Engineer: The target is a phosphopantetheine-binding protein from Streptomyces, possibly a single domain of it.

Target sequence: MRNGGSLSRAQFERVFHRLLTAALAAQDVPEDGTTLADAGLDSFRTLALMMDMEEEFNFLWPATTMANATRSLSVTRLREEVWDLLERGES

Starting minibinder: SEEEREIREKRKRYLAQLRQQVTTPKTIRHAEKAAELFERFAAEEKDPRSKRQFEVKAEAFREALREARA

Predicted structure:
């Protein structure tokens, strides 16, 4: 997903979960509602994951979202925030 | 002061974590971006306590980078 253009929700979810499981060194996607901290990510690895998402999906996180990433960000909330930003970035 | 001592101890612990993680070209690149990010957060933050916490994180990333490049 390095080029511009629309992607489907299914393609988005597949790429999102690939990045997430790589960051966790895990085989399974955590349950919805699990925080990144509870899934095993410390603050740096959480930021690294979010930065990987910026590169993969070609967007920039709002500063407040990045500032709060290390406290209790859930997998579900992260996934939805990325999707919302991608939809807003499509004119 | 006691608040300043607490900040120094948090920075020390955070740096110790980063030294173990900033070890490859990819994690060095992530640490560079993180330092810039926290510096930006600190510049934009109006609450003095939060601003200082972002500055402390940025400083820890810069120190870890210096050591990784040595």
């Amino acid at each position: 997903m390095r080029n511009g253009g629309s992607l489907s929700r299914a393609q988005f979810e597949r790429v999102f979960h690939r990045l997430l499981t790589a960051a966790l060194a895990a085989q399974d996607v955590p349950e919805d509602g699990t925080t990144l901290a509870d899934a095993g990510l410390d603050s740096f690895r959480t930021l690294a994951l979010m930065m990987d998402m910026e590169e993969e999906f070609n967007f920039l996180w709002p500063a407040t979202t990045m500032a709060n990433a290390t406290r209790s960000l859930s997998v579900t909330r992260l996934r939805e925030e990325v999707w919302d930003l991608l939809e807003r970035g499509e004119s | 002061s006691e608040e300043e001592r607490e900040i120094r101890e948090k920075r020390k612990r955070y740096l110790a974590q980063l030294r173990q993680q900033v070890t490859t070209p990819k994690t060095i690149r992530h640490a560079e971006k993180a330092a810039e990010l926290f510096e930006r957060f600190a510049a934009e933050e109006k609450d003095p306590r939060s601003k200082r916490q972002f500055e402390v994180k940025a400083e820890a990333f810069r120190e870890a980078l210096r050591e990784a490049r040595a």

Analyst: All structures and binding effects here are predictions from modelled interfaces, not measurements.

Engineer: What happens with Q21R in the binder's first helix, together with K57F in its third?

Analyst: The predicted effect is negative. One swap adds a positive charge and the other trades one for an aromatic ring. The binder has no reliable placement before or after, so contacts can't explain it. The starting design stays as the template, our best so far.

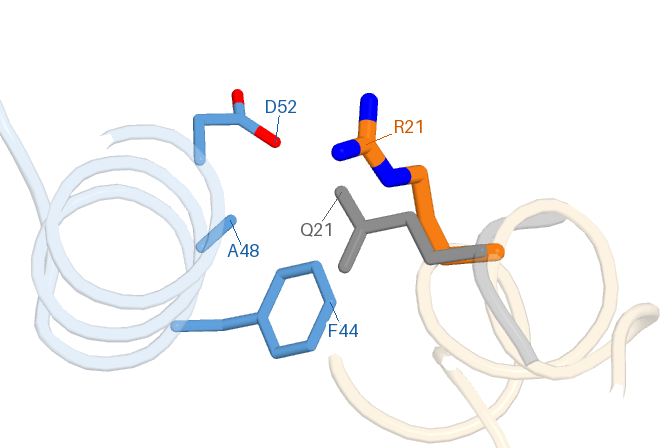
Q21R near target Phe44, Ala48 and Asp52, with the old binder overlaid on the new pose; old side chains are gray, new ones orange and target residues blue. Dashes in these pictures mark polar contacts in a single prediction; a bond that most other predictions lack is treated as absent in the text.

Engineer: And K33A, in the second helix?

Analyst: It comes out negative in the prediction. Alanine gives up lysine's reach and charge, but neither version docks convincingly, so I can't name a lost contact.

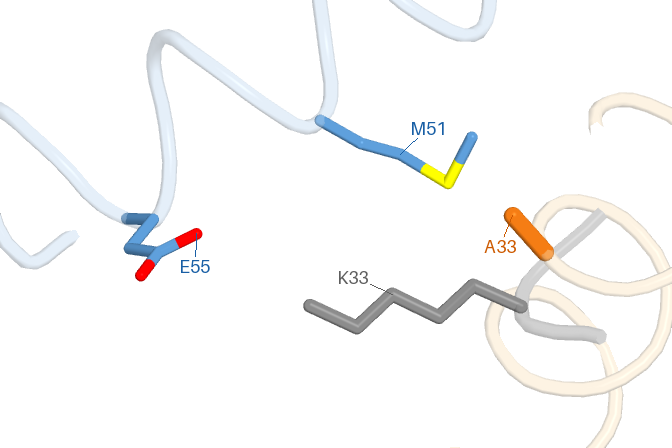
K33A with target Met51 and Glu55.

Engineer: How about L18K in the first helix with E44Q in the second?

Analyst: Together their predicted effect is negative. A hydrophobic leucine becomes charged and an acid becomes neutral. The pose stays uncertain, and neither swap can be blamed alone.

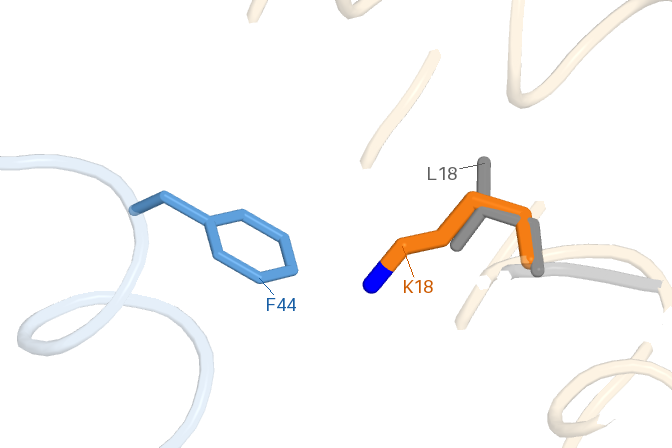
L18K beside target Phe44, with the old binder overlaid on the new pose.

Engineer: What does V22W do, in the loop after the first helix?

Analyst: The prediction is negative. Tryptophan offers far more nonpolar surface than valine, yet no dependable interface forms.

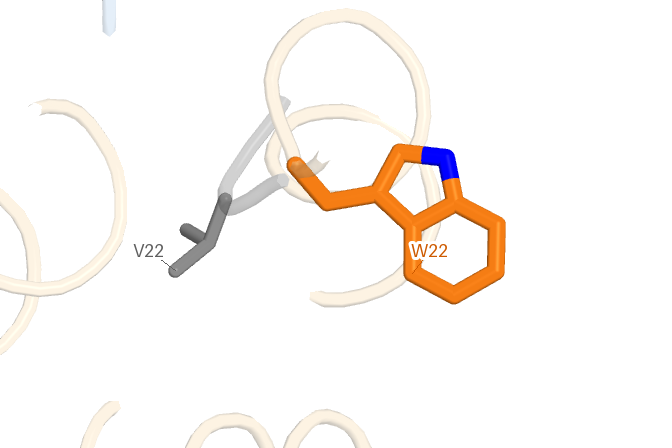
V22W, with the old binder overlaid on the new pose and no target residue close enough to draw.

Engineer: Take R29L and A31G, both in the second helix.

Analyst: The pair has a negative predicted effect. Leucine removes a charge and glycine tends to loosen helices, though with the docking unresolved, any cause is a guess.

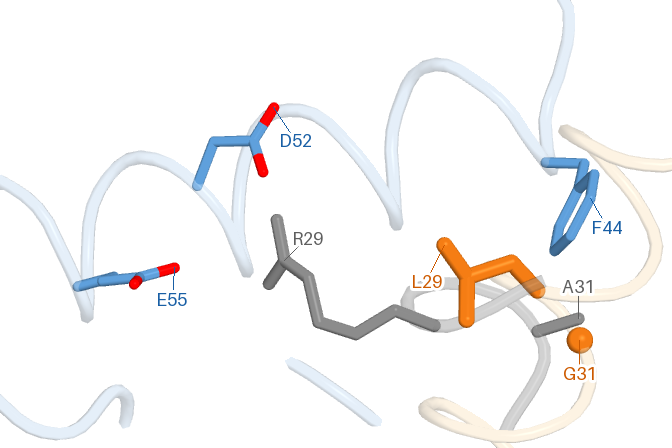
R29L and A31G with target Phe44, Asp52 and Glu55.

Engineer: What about Y14L in the first helix plus H30E in the second?

Analyst: Negative, as modelled. Two rings give way to an aliphatic side chain and an acid, and there are no trustworthy contacts to compare.

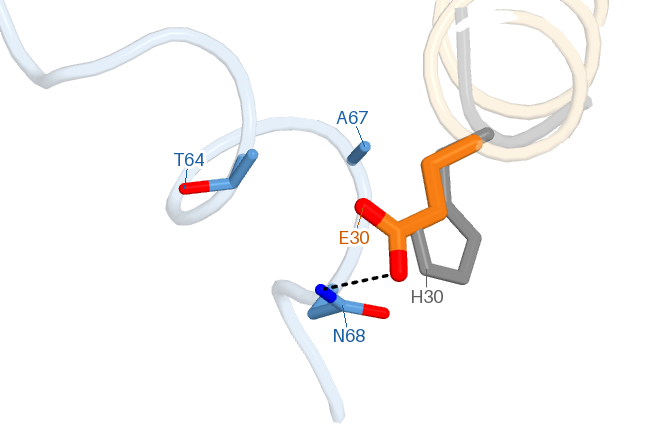
H30E with target Thr64, Ala67 and Asn68, the old binder overlaid on the new pose.

Engineer: Suppose we combine A31F with F61M, in the third helix.

Analyst: The computed effect is negative. The second helix gains a bulky ring and the third loses one, without settling where the binder sits.

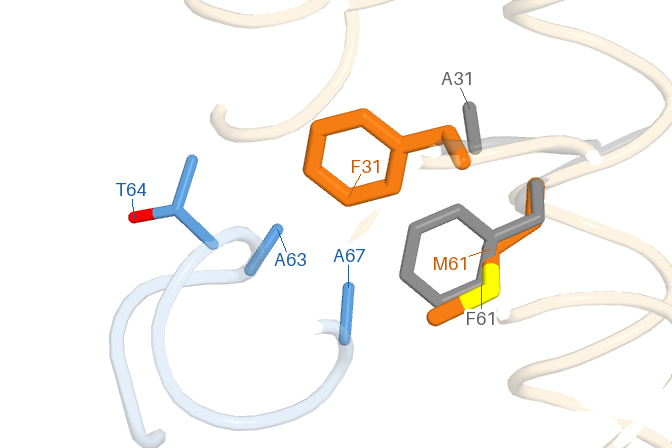
A31F and F61M with target Ala63, Thr64 and Ala67, the old binder overlaid on the new pose.

Engineer: How does A34F fare, in the second helix?

Analyst: Its predicted effect is negative. Phenylalanine needs much more room than alanine, but the placement is too uncertain to show a clash.

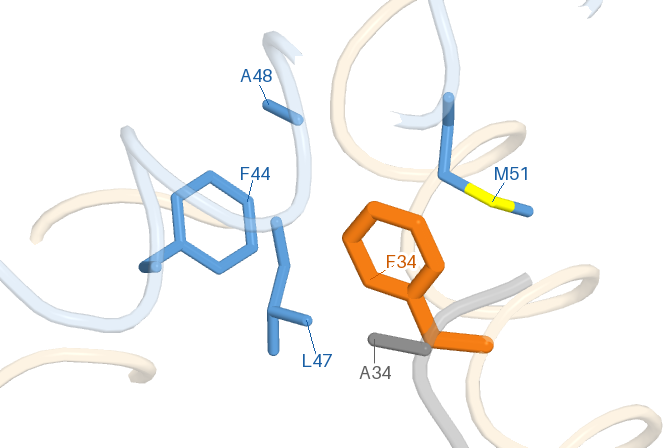
A34F with target Phe44, Leu47, Ala48 and Met51.

Engineer: And A31S?

Analyst: This trial is predicted to be negative. Even an added hydroxyl doesn't help, and there is no firm pose to say why. The template is still the starting design.

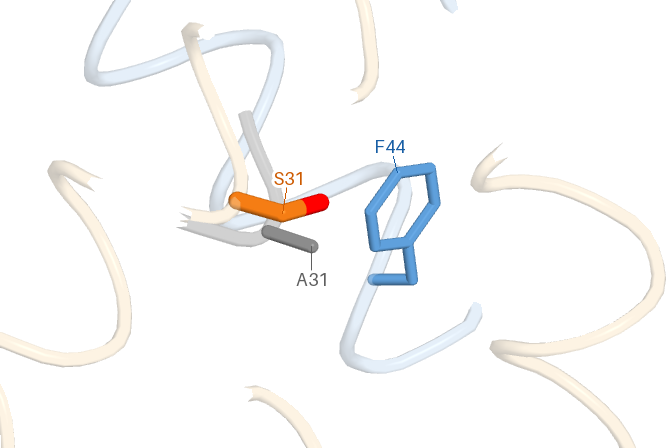
A31S beside target Phe44.

Engineer: What does K33R do?

Analyst: The predicted effect is positive. A credible pose appears, with binder Arg33 lying against target Met51 and forming a salt bridge to target Glu54. Lysine has the same charge, so I infer that arginine's longer reach and flat, hydrogen-bonding tip suit this spot. This design becomes the template.

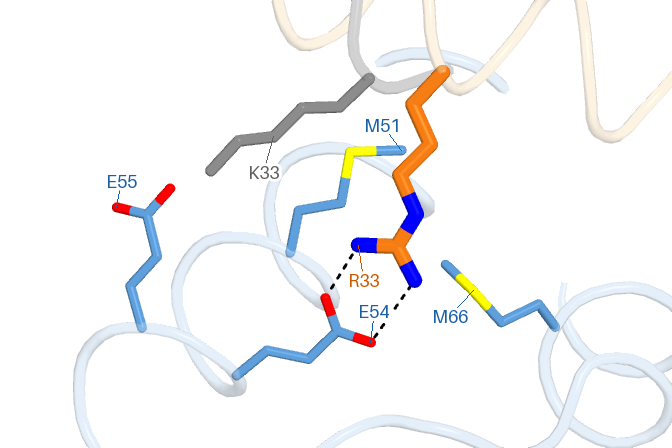
K33R with target Met51, Glu54, Glu55 and Met66.

Engineer: What if that position then takes R33W?

Analyst: The prediction is strongly negative, and the pose is no longer reliable. Tryptophan could in principle cover target Met51, but it can't form a salt bridge with Glu54. Given lysine and alanine too, the site seems to need both arginine's charge and its shape. Arg33 stays.

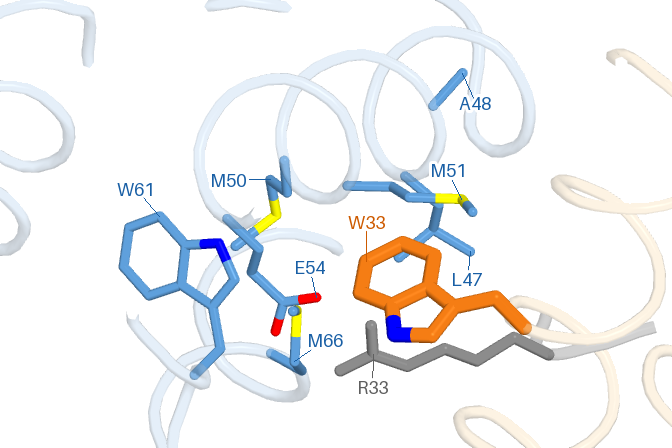
R33W with target residues including Leu47, Met51, Glu54 and Met66.

Engineer: How about Q21N?

Analyst: Its modelled effect is negative. In the template, binder Gln21 hydrogen-bonds to target Asp42 and rests against Phe44. With asparagine, the placement becomes doubtful. The amide is one carbon shorter and may not reach Asp42, so we keep glutamine.

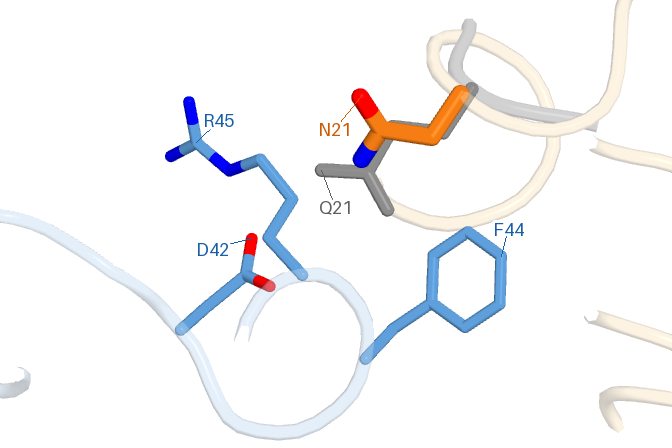
Q21N with target Asp42, Phe44 and Arg45.

Engineer: And F38L, in the second helix?

Analyst: That swap is negative in the prediction. Binder Phe38 sits against target Leu47 and Thr70, while the leucine version has no dependable pose. Both are hydrophobic, which suggests the ring's breadth matters. The template keeps Phe38.

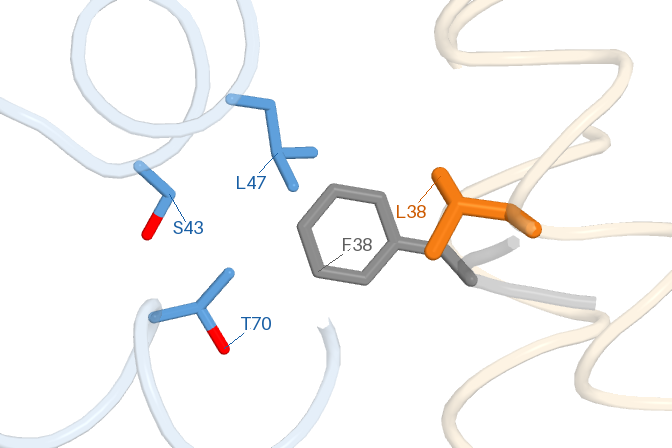
F38L with target Ser43, Leu47 and Thr70.

Engineer: What comes of H30Q?

Analyst: A positive predicted effect. Binder His30 lies against target Phe44, Ala48 and Met51. Glutamine keeps all three contacts and adds a hydrogen bond to target Asp52. Its flexible stem probably covers the nonpolar patch while its amide reaches the neighbouring acid. Gln30 joins Arg33 in the template.

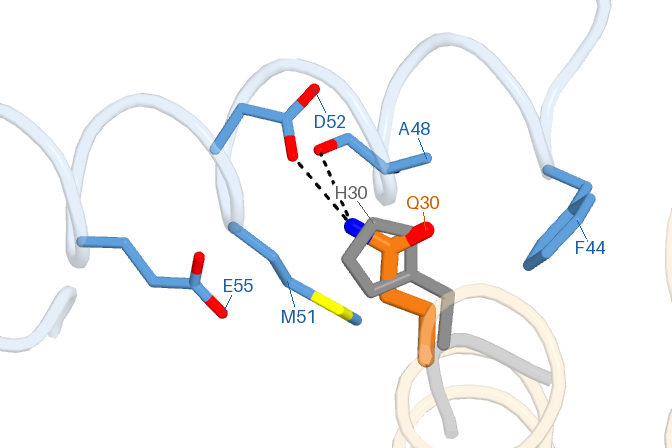
H30Q with target Phe44, Ala48, Met51, Asp52 and Glu55.

Engineer: What about R40Q, in the second helix, with F61L?

Analyst: For the pair, the predicted effect is positive. Binder position 40 only grazes target Ala63 either way, and Leu61 meets target Phe44 as Phe61 does. The new contacts are elsewhere: binder Phe38 and Lys57 reach target Ser43, and binder Phe41 reaches Met66. The smaller side chains may let the helices settle closer, but neither swap can take the credit alone. Both carry forward.

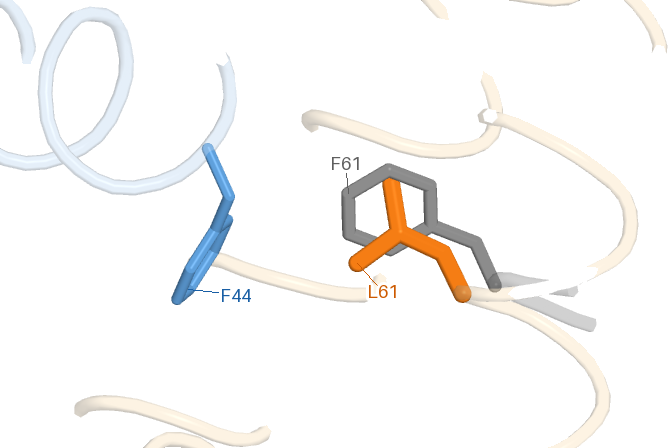
F61L beside target Phe44.

Engineer: On this template, what does Q21N do alongside A68K, in the third helix?

Analyst: The predicted effect is about neutral. Binder Asn21 keeps glutamine's packing against target Phe44 and Arg45 but loses the hydrogen bond to Asp42. Position 68 has no lasting target contact as alanine or lysine. Perhaps the improved interface now tolerates losing that bond, though a contribution from Lys68 can't be excluded. The template is unchanged.

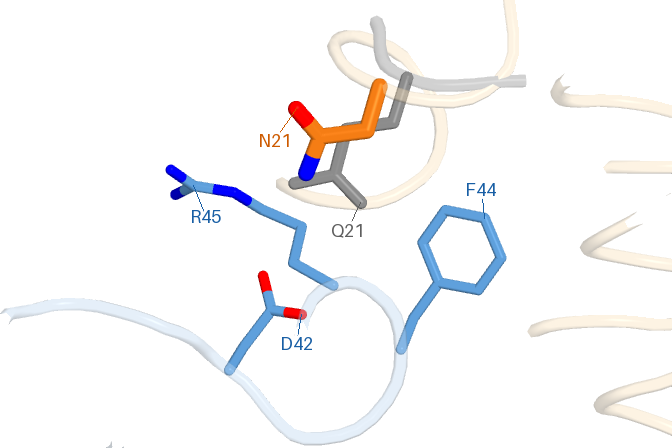
Q21N with target Asp42, Phe44 and Arg45.

Engineer: Which design is best overall?

Analyst: The one carrying H30Q, K33R, R40Q and F61L. It is predicted to bind far better than the start, with a confidently modelled interface.

Its sequence is: SEEEREIREKRKRYLAQLRQQVTTPKTIRQAERAAELFEQFAAEEKDPRSKRQFEVKAEALREALREARA

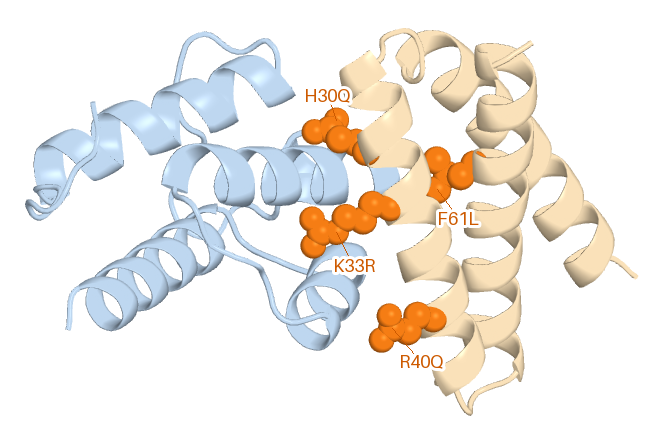
The whole final complex, with the target pale blue, the binder pale orange and side chains that differ from the start as orange spheres.

Engineer: So what does this target want from a binder?

Analyst: The predictions favor a mostly nonpolar cover over target Phe44, with polar partners around it. Binder Leu18, Val22, Ala31, Ala34 and Leu61 all touch that ring, as do Gln21 and Gln30. Further along, binder Phe38 covers target Ser43, Leu47 and Thr70, and Phe41 covers Met66 and Ala67.

The clearest gains come from long side chains that both pack and make a polar bond. Binder Arg33 crosses target Met51 to Glu54, and Gln30 hydrogen-bonds to target Asp52 and the backbone of Ala48. Binder Gln21 bonds to target Asp42, though that looks dispensable in the improved interface. Salt bridges from binder Lys26 to target Asp52 and binder Glu45 to target Arg71 complete the rim, but no trial tests them.

On the binder, the predictions argue against replacing Arg33 with lysine, alanine or tryptophan, or shrinking Phe38 to leucine. They also disfavor tryptophan at 22, serine at 31 and phenylalanine at 34, though that evidence comes from designs without a reliable pose.